Engineer: A phenylalanine on a target helix meets several binder side chains at this site. The target is alkylmercury lyase from a Leptospiraceae bacterium, possibly just one domain of it.

Target sequence: MARKKNNIFIIFEPTCPNYEATCARVEKVIKELGLRIEPILINREAPDAPAFASHFGSPTVLINGQDIDPVDSDGGCRIYTDAQGKQSGLPSEDLIRSALLALK

Starting minibinder: NHQQQQILQELLELVEQFEEAADEDDDDDAFNTLTMIRLQARPGSKAAWKAFQKVNKKNGYNDEDFAKAFKKSPKAMKKAVKKLKKALKKLQ

How do they fit together?

Analyst: All the structures and binding effects here are computed predictions rather than measurements. That phenylalanine is target F52, which forms a hydrophobic patch with target F9. The binder's second helix covers it with M36 and L39, while binder N32 and T35 hydrogen-bond to target N7. The fourth helix reaches the target's basic loop, R3 to K5.

Engineer: The first change to the binder is Q to Y at position 40. The glutamine touches target A51 and hydrogen-bonds to the F52 backbone. What happens?

Analyst: The design ranks far worse than the start, with no reliable binding pose. Tyrosine is probably too bulky to approach that backbone as glutamine does.

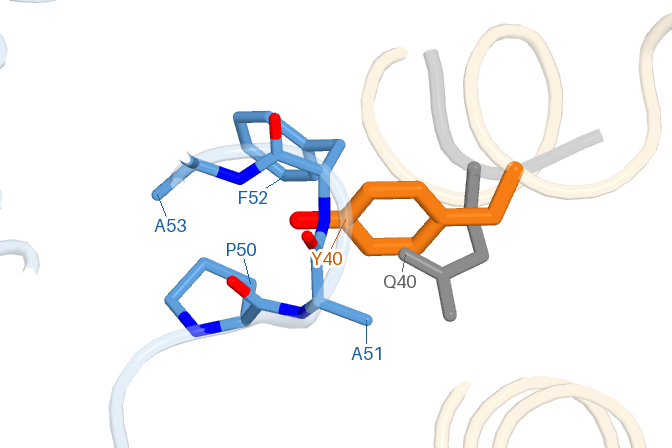
Q to Y at position 40, overlaid on the earlier pose near target A51 and F52, with the old side chain gray, the new one orange and target residues blue. The close-ups each come from a single predicted structure, whose polar contacts are dashed; the description keeps to bonds found in a majority of the models.

Engineer: What about E to R at position 10, N to Q at 32 and K to Y at 68? E10 grazes target A51, N32 bonds to target N7 and touches I40, and K68 has no steady partner.

Analyst: This is expected to be a much weaker binder, and its placement is uncertain. Lengthening residue 32 may spoil the N7 bond, though no single change can be blamed.

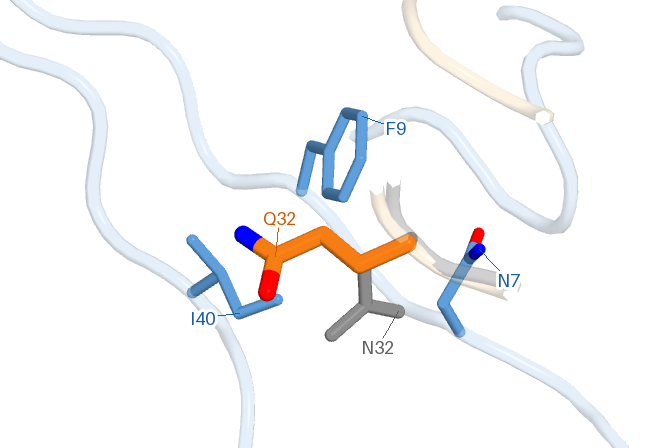
N to Q at position 32, overlaid near target N7, F9 and I40.

Engineer: Next are P to R at position 43 and E to A at 64. The proline rests on target H55, while E64, in a binder loop, makes no lasting contact.

Analyst: The pair comes out far behind in the prediction. No dependable complex emerges to show which change is responsible.

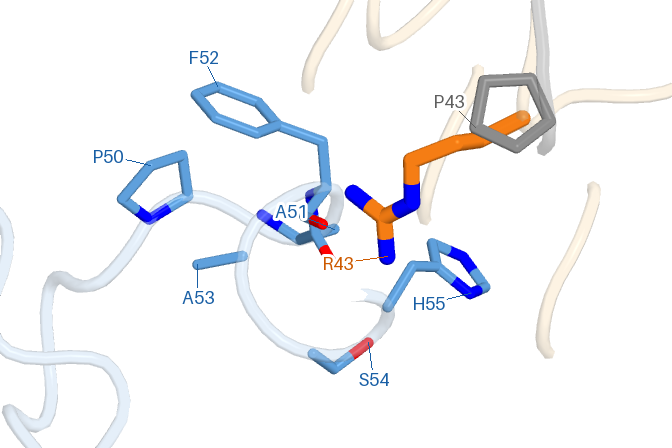
P to R at position 43, overlaid near target F52 and H55.

Engineer: And F to L at position 31? The ring lies against target K5, N6, N7 and N64.

Analyst: That ranks worse. Leucine keeps only K5 and N6, and the lost packing seems to outweigh a new hydrogen bond from binder K71 to target N6.

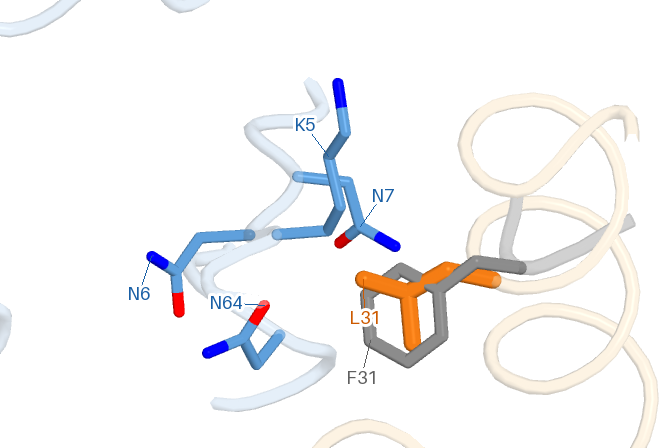
F to L at position 31, beside target K5, N6, N7 and N64.

Engineer: How does M to N at position 36 fare? The methionine sits on target F9 and F52.

Analyst: It is expected to reduce affinity sharply, and no clear pose remains. A short polar amide is probably a poor substitute for a flexible hydrophobic chain against two aromatic rings.

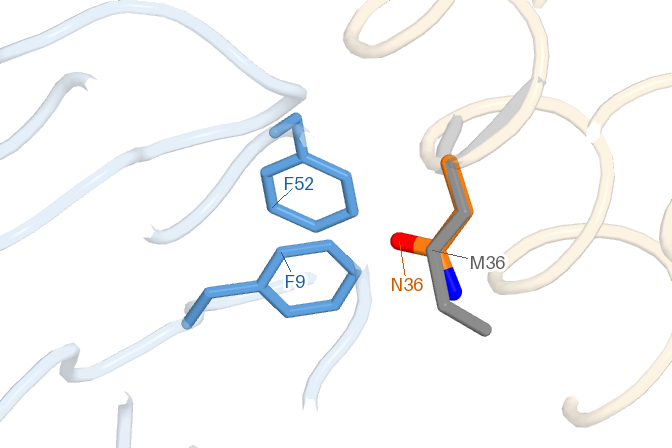
M to N at position 36, overlaid near target F9 and F52.

Engineer: Take D to E at position 28, F to L at 31 and E to P at 64. D28 forms a salt bridge with target K5, F31 covers target K5 to N7 and N64, and E64 has no steady partner.

Analyst: The modelled interaction gets much weaker, with no trustworthy placement. Leucine is already unfavorable alone, and a longer acid or a stiffer loop could add to the cost.

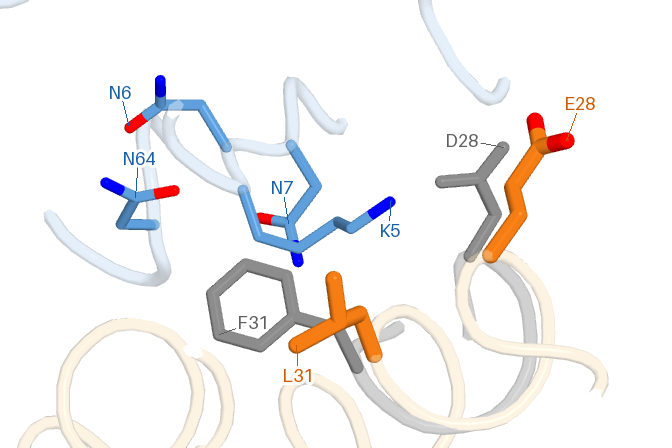
F to L at position 31 and D to E at 28, overlaid near target K5, N6 and N7.

Engineer: What of K to Q at position 68, where the lysine holds nothing steadily?

Analyst: It ranks better and becomes the working design. Glutamine hydrogen-bonds to the backbone of target K5, although binder F31 loses target N64. Both the new bond and the removal of positive charge near a basic loop plausibly help.

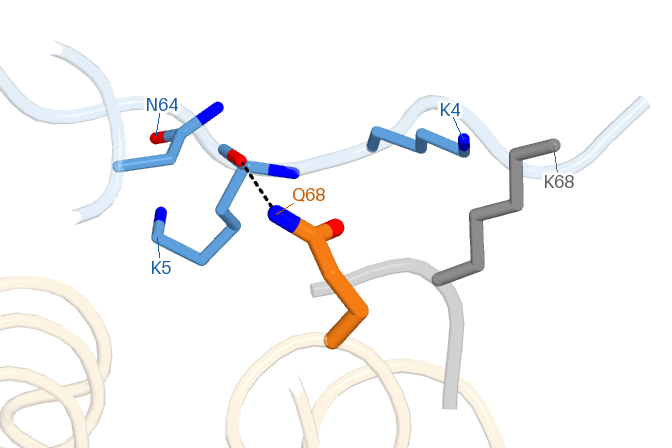
K to Q at position 68, beside target K4, K5 and N64.

Engineer: On that background come F to L at position 31, E to P at 64 and K to L at 71. F31 touches target K5 to N7, E64 brushes target Q66, and K71 lies along target R3 to K5.

Analyst: Together they rank far worse. L31 keeps target K5 and N6, L71 keeps only K5, and P64 skims target N64 and Q66. Thinner coverage of the basic loop may be the cause, despite a new bond from binder R38 to the target G65 backbone.

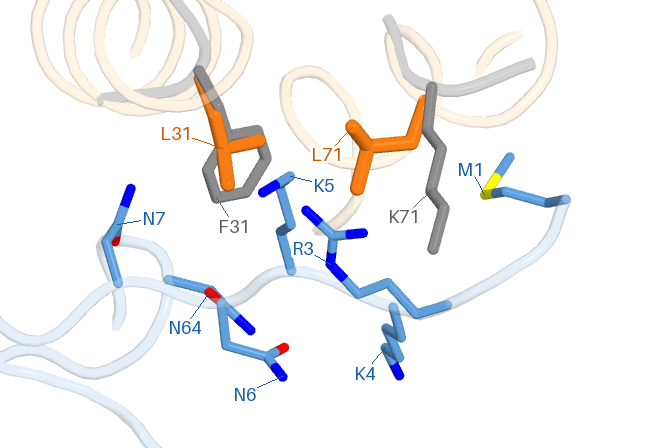
F to L at position 31 and K to L at 71, beside target R3 through N7.

Engineer: And E to R at position 64 alone, given the glutamate's faint contact with target Q66?

Analyst: A weaker binder is expected. Arginine touches Q66 just as faintly, and binder L39 loses a contact with target F56. The local contacts don't explain the drop.

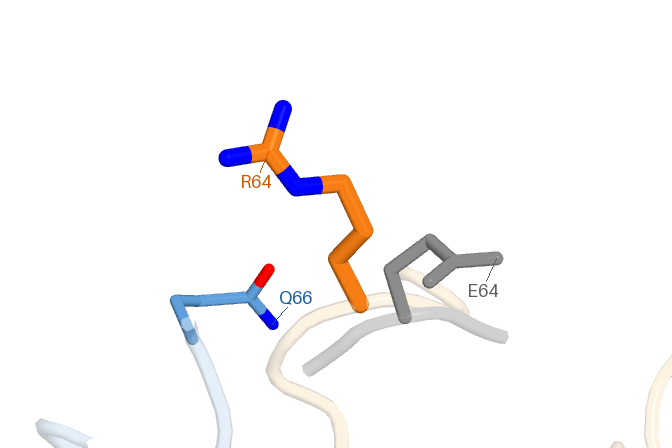
E to R at position 64, beside target Q66.

Engineer: Now Q to E at position 40 comes with Q to G at 68. These glutamines bond to the backbone at target F52 and K5, respectively.

Analyst: The pair comes out ahead in the prediction, and both changes carry forward. E40 bonds to the target A51 backbone and packs against A51 and F52, while glycine makes no steady contact. A snugger fit at 40 could be the reason, but neither change appears alone.

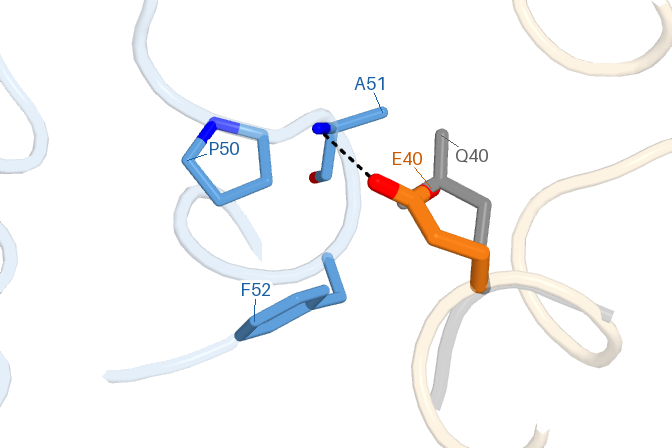
Q to E at position 40, beside target P50, A51 and F52.

Engineer: Consider F to L at position 31, T to H at 35 and M to Y at 36. F31 meets target K5 to N7 and N64, T35 bonds to target N7 and touches F9, and M36 covers target F9 and F52.

Analyst: These are expected to reduce affinity greatly, and the binder finds no convincing position. Two new rings may crowd the middle of the interface, though their effects can't be separated from the leucine's.

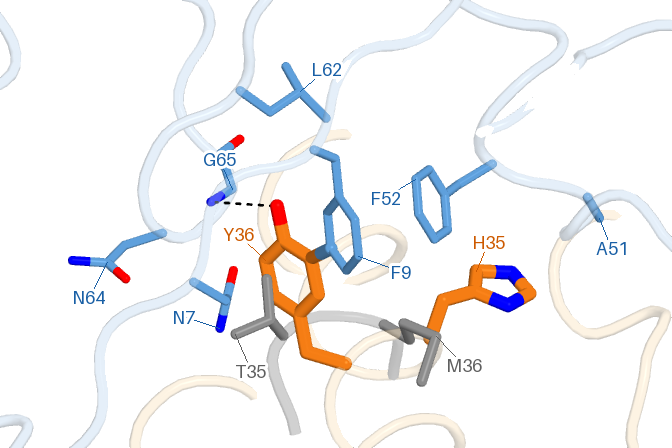
M to Y at position 36 and T to H at 35, near target N7, F9 and F52.

Engineer: What about E to V at position 64? In the working design, its backbone hydrogen-bonds to target Q66.

Analyst: The design ranks far worse. The binder shifts, valine has no stable partner, L39 loses target F56, and K71 loses a bond to the target K5 backbone. A branched hydrophobic residue perhaps reshapes the binder's loop.

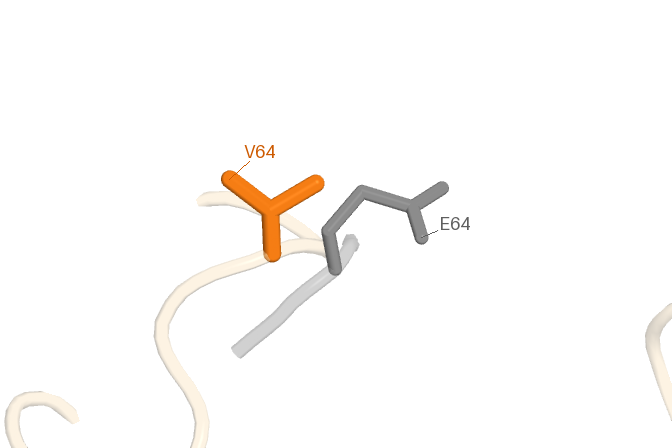
E to V at position 64, with the old binder overlaid on the new pose and no target residue close enough to draw.

Engineer: Then come F to V at position 31, P to L at 43 and G to Q at 68. F31 contacts target K5 to N7 and N64, P43 meets target F52 and H55, and G68 has no partner.

Analyst: The modelled interaction gets stronger, making this the working design. L43 packs against target H55 and F56, and its backbone bonds to H55. Q68 bonds to target N64 and the K5 backbone. These gains may offset valine reaching only target K5, but no one change can take the credit.

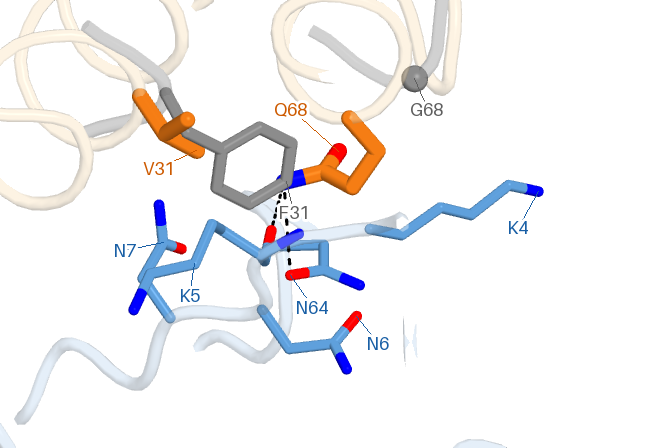
F to V at position 31 and G to Q at 68, beside target K5, N7 and N64.

Engineer: How about E to N at position 64 with Q to D at 68? E64 skims target N64 and Q66, and Q68 makes those two hydrogen bonds.

Analyst: That comes out behind in the prediction. Residue 64 stays peripheral, and aspartate trades both bonds for contact with target K4. Binder A67 gains target K5, but V31 loses it and N32 loses target F9. The missing bonds are a likely contributor.

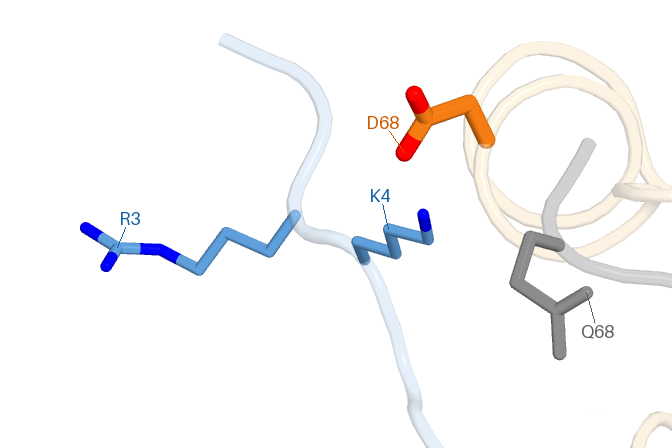
Q to D at position 68 near target R3 and K4, with the old binder overlaid on the new pose.

Engineer: And E to Y at position 40? The glutamate now packs against target A51 and F52 and bonds to the backbone of both.

Analyst: A far weaker binder is expected, without a credible pose. As before, the ring probably cannot reproduce that close polar fit.

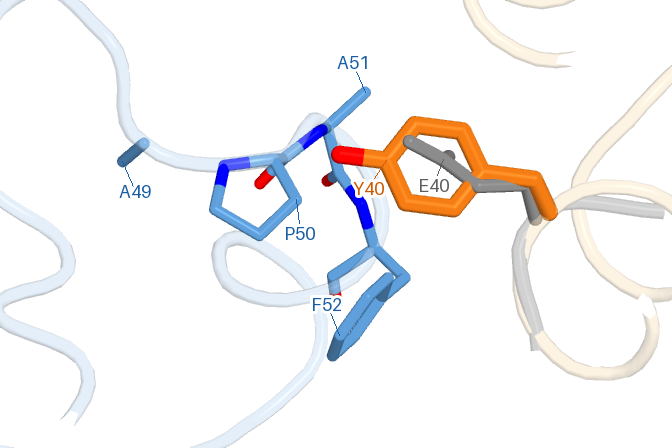
E to Y at position 40, overlaid near target A51 and F52.

Engineer: What does E to V at position 40 do, starting from those same contacts?

Analyst: It also ranks far worse and leaves the placement unresolved. Valine is small but has no side-chain hydrogen-bond acceptor, which suggests that bonding matters here beyond size.

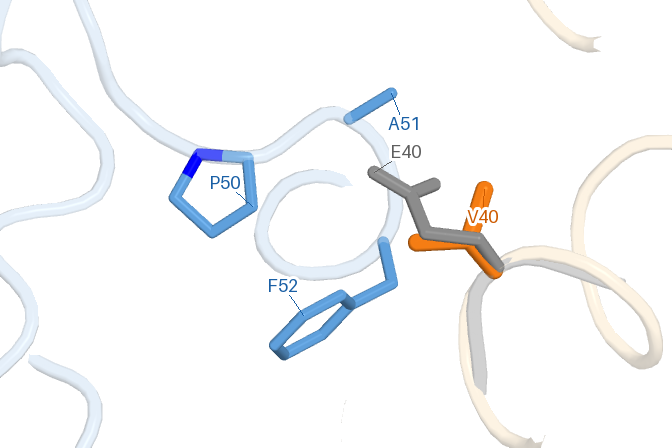
E to V at position 40, overlaid near target P50, A51 and F52.

Engineer: What about Q to D at position 68 by itself, where glutamine bonds to target K5 and N64?

Analyst: The modelled interaction gets weaker. Aspartate only grazes target K4. Its charge should suit the basic loop, but it is apparently too short, and it lacks the amide's hydrogen-bond donor.

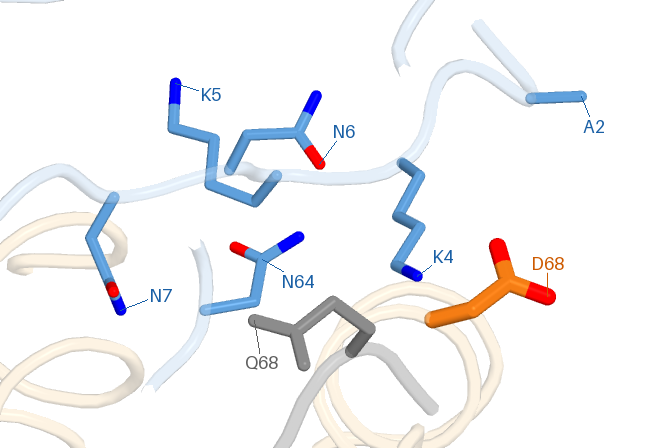
Q to D at position 68, beside target K4, K5 and N64.

Engineer: And L to W at position 39? The leucine nestles against target F9, F52 and G65.

Analyst: It comes out far behind in the prediction. Tryptophan touches target F52, F56, L62 and G65 and bonds to the G65 backbone, but gives up F9. Binder Q68 gains target K4, while L43 loses its bond to target H55. The large ring may pry the helix out of its seat.

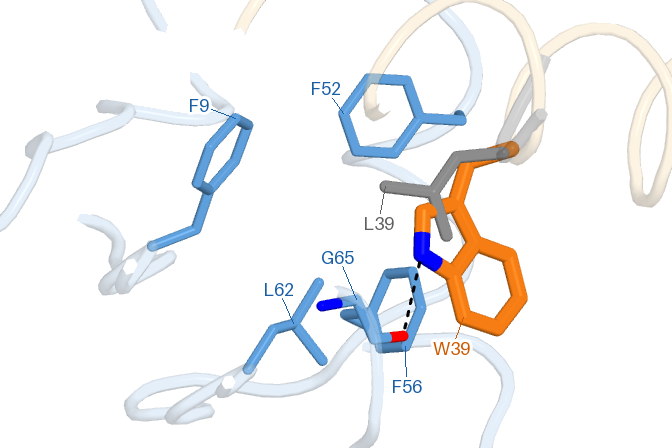
L to W at position 39, among target F9, F52, F56, L62 and G65.

Engineer: Which design is best overall?

Analyst: The one with F to V at position 31, Q to E at 40, P to L at 43 and K to Q at 68. It ranks far better than the start, and its interface is confidently predicted.

Final sequence: NHQQQQILQELLELVEQFEEAADEDDDDDAVNTLTMIRLEARLGSKAAWKAFQKVNKKNGYNDEDFAQAFKKSPKAMKKAVKKLKKALKKLQ

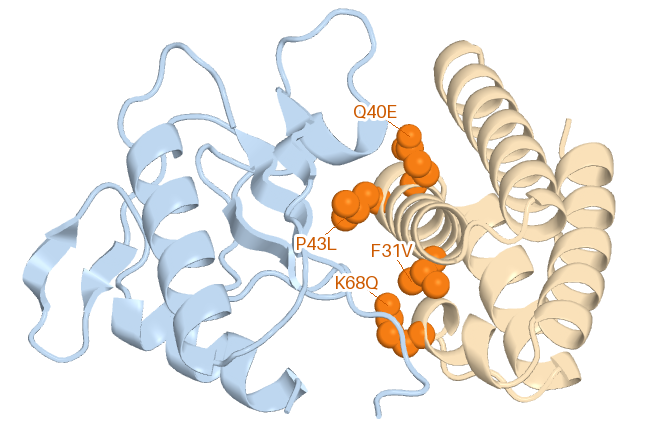
The whole final complex, target pale blue and binder pale orange, with side chains that differ from the start as orange spheres.

Engineer: So what does this target want from a binder?

Analyst: The predictions favor medium-sized hydrophobic side chains along the second helix, with M36 and L39 over target F9 and F52, and L43 against target H55 and F56. Around them they favor polar groups with suitable reach: N32 and T35 for target N7, E40 for the target A51 and F52 backbone, and Q68 for target K5 and N64. Binder D28, V31 and K71 hold the basic loop. Several of these preferences rest only on contacts and combined changes.

The predictions disfavor asparagine at 36, tryptophan at 39, tyrosine or valine at 40, aspartate at 68 and leucine in place of phenylalanine at 31. They also favor keeping glutamate over arginine or valine at binder position 64, however little it touches the target.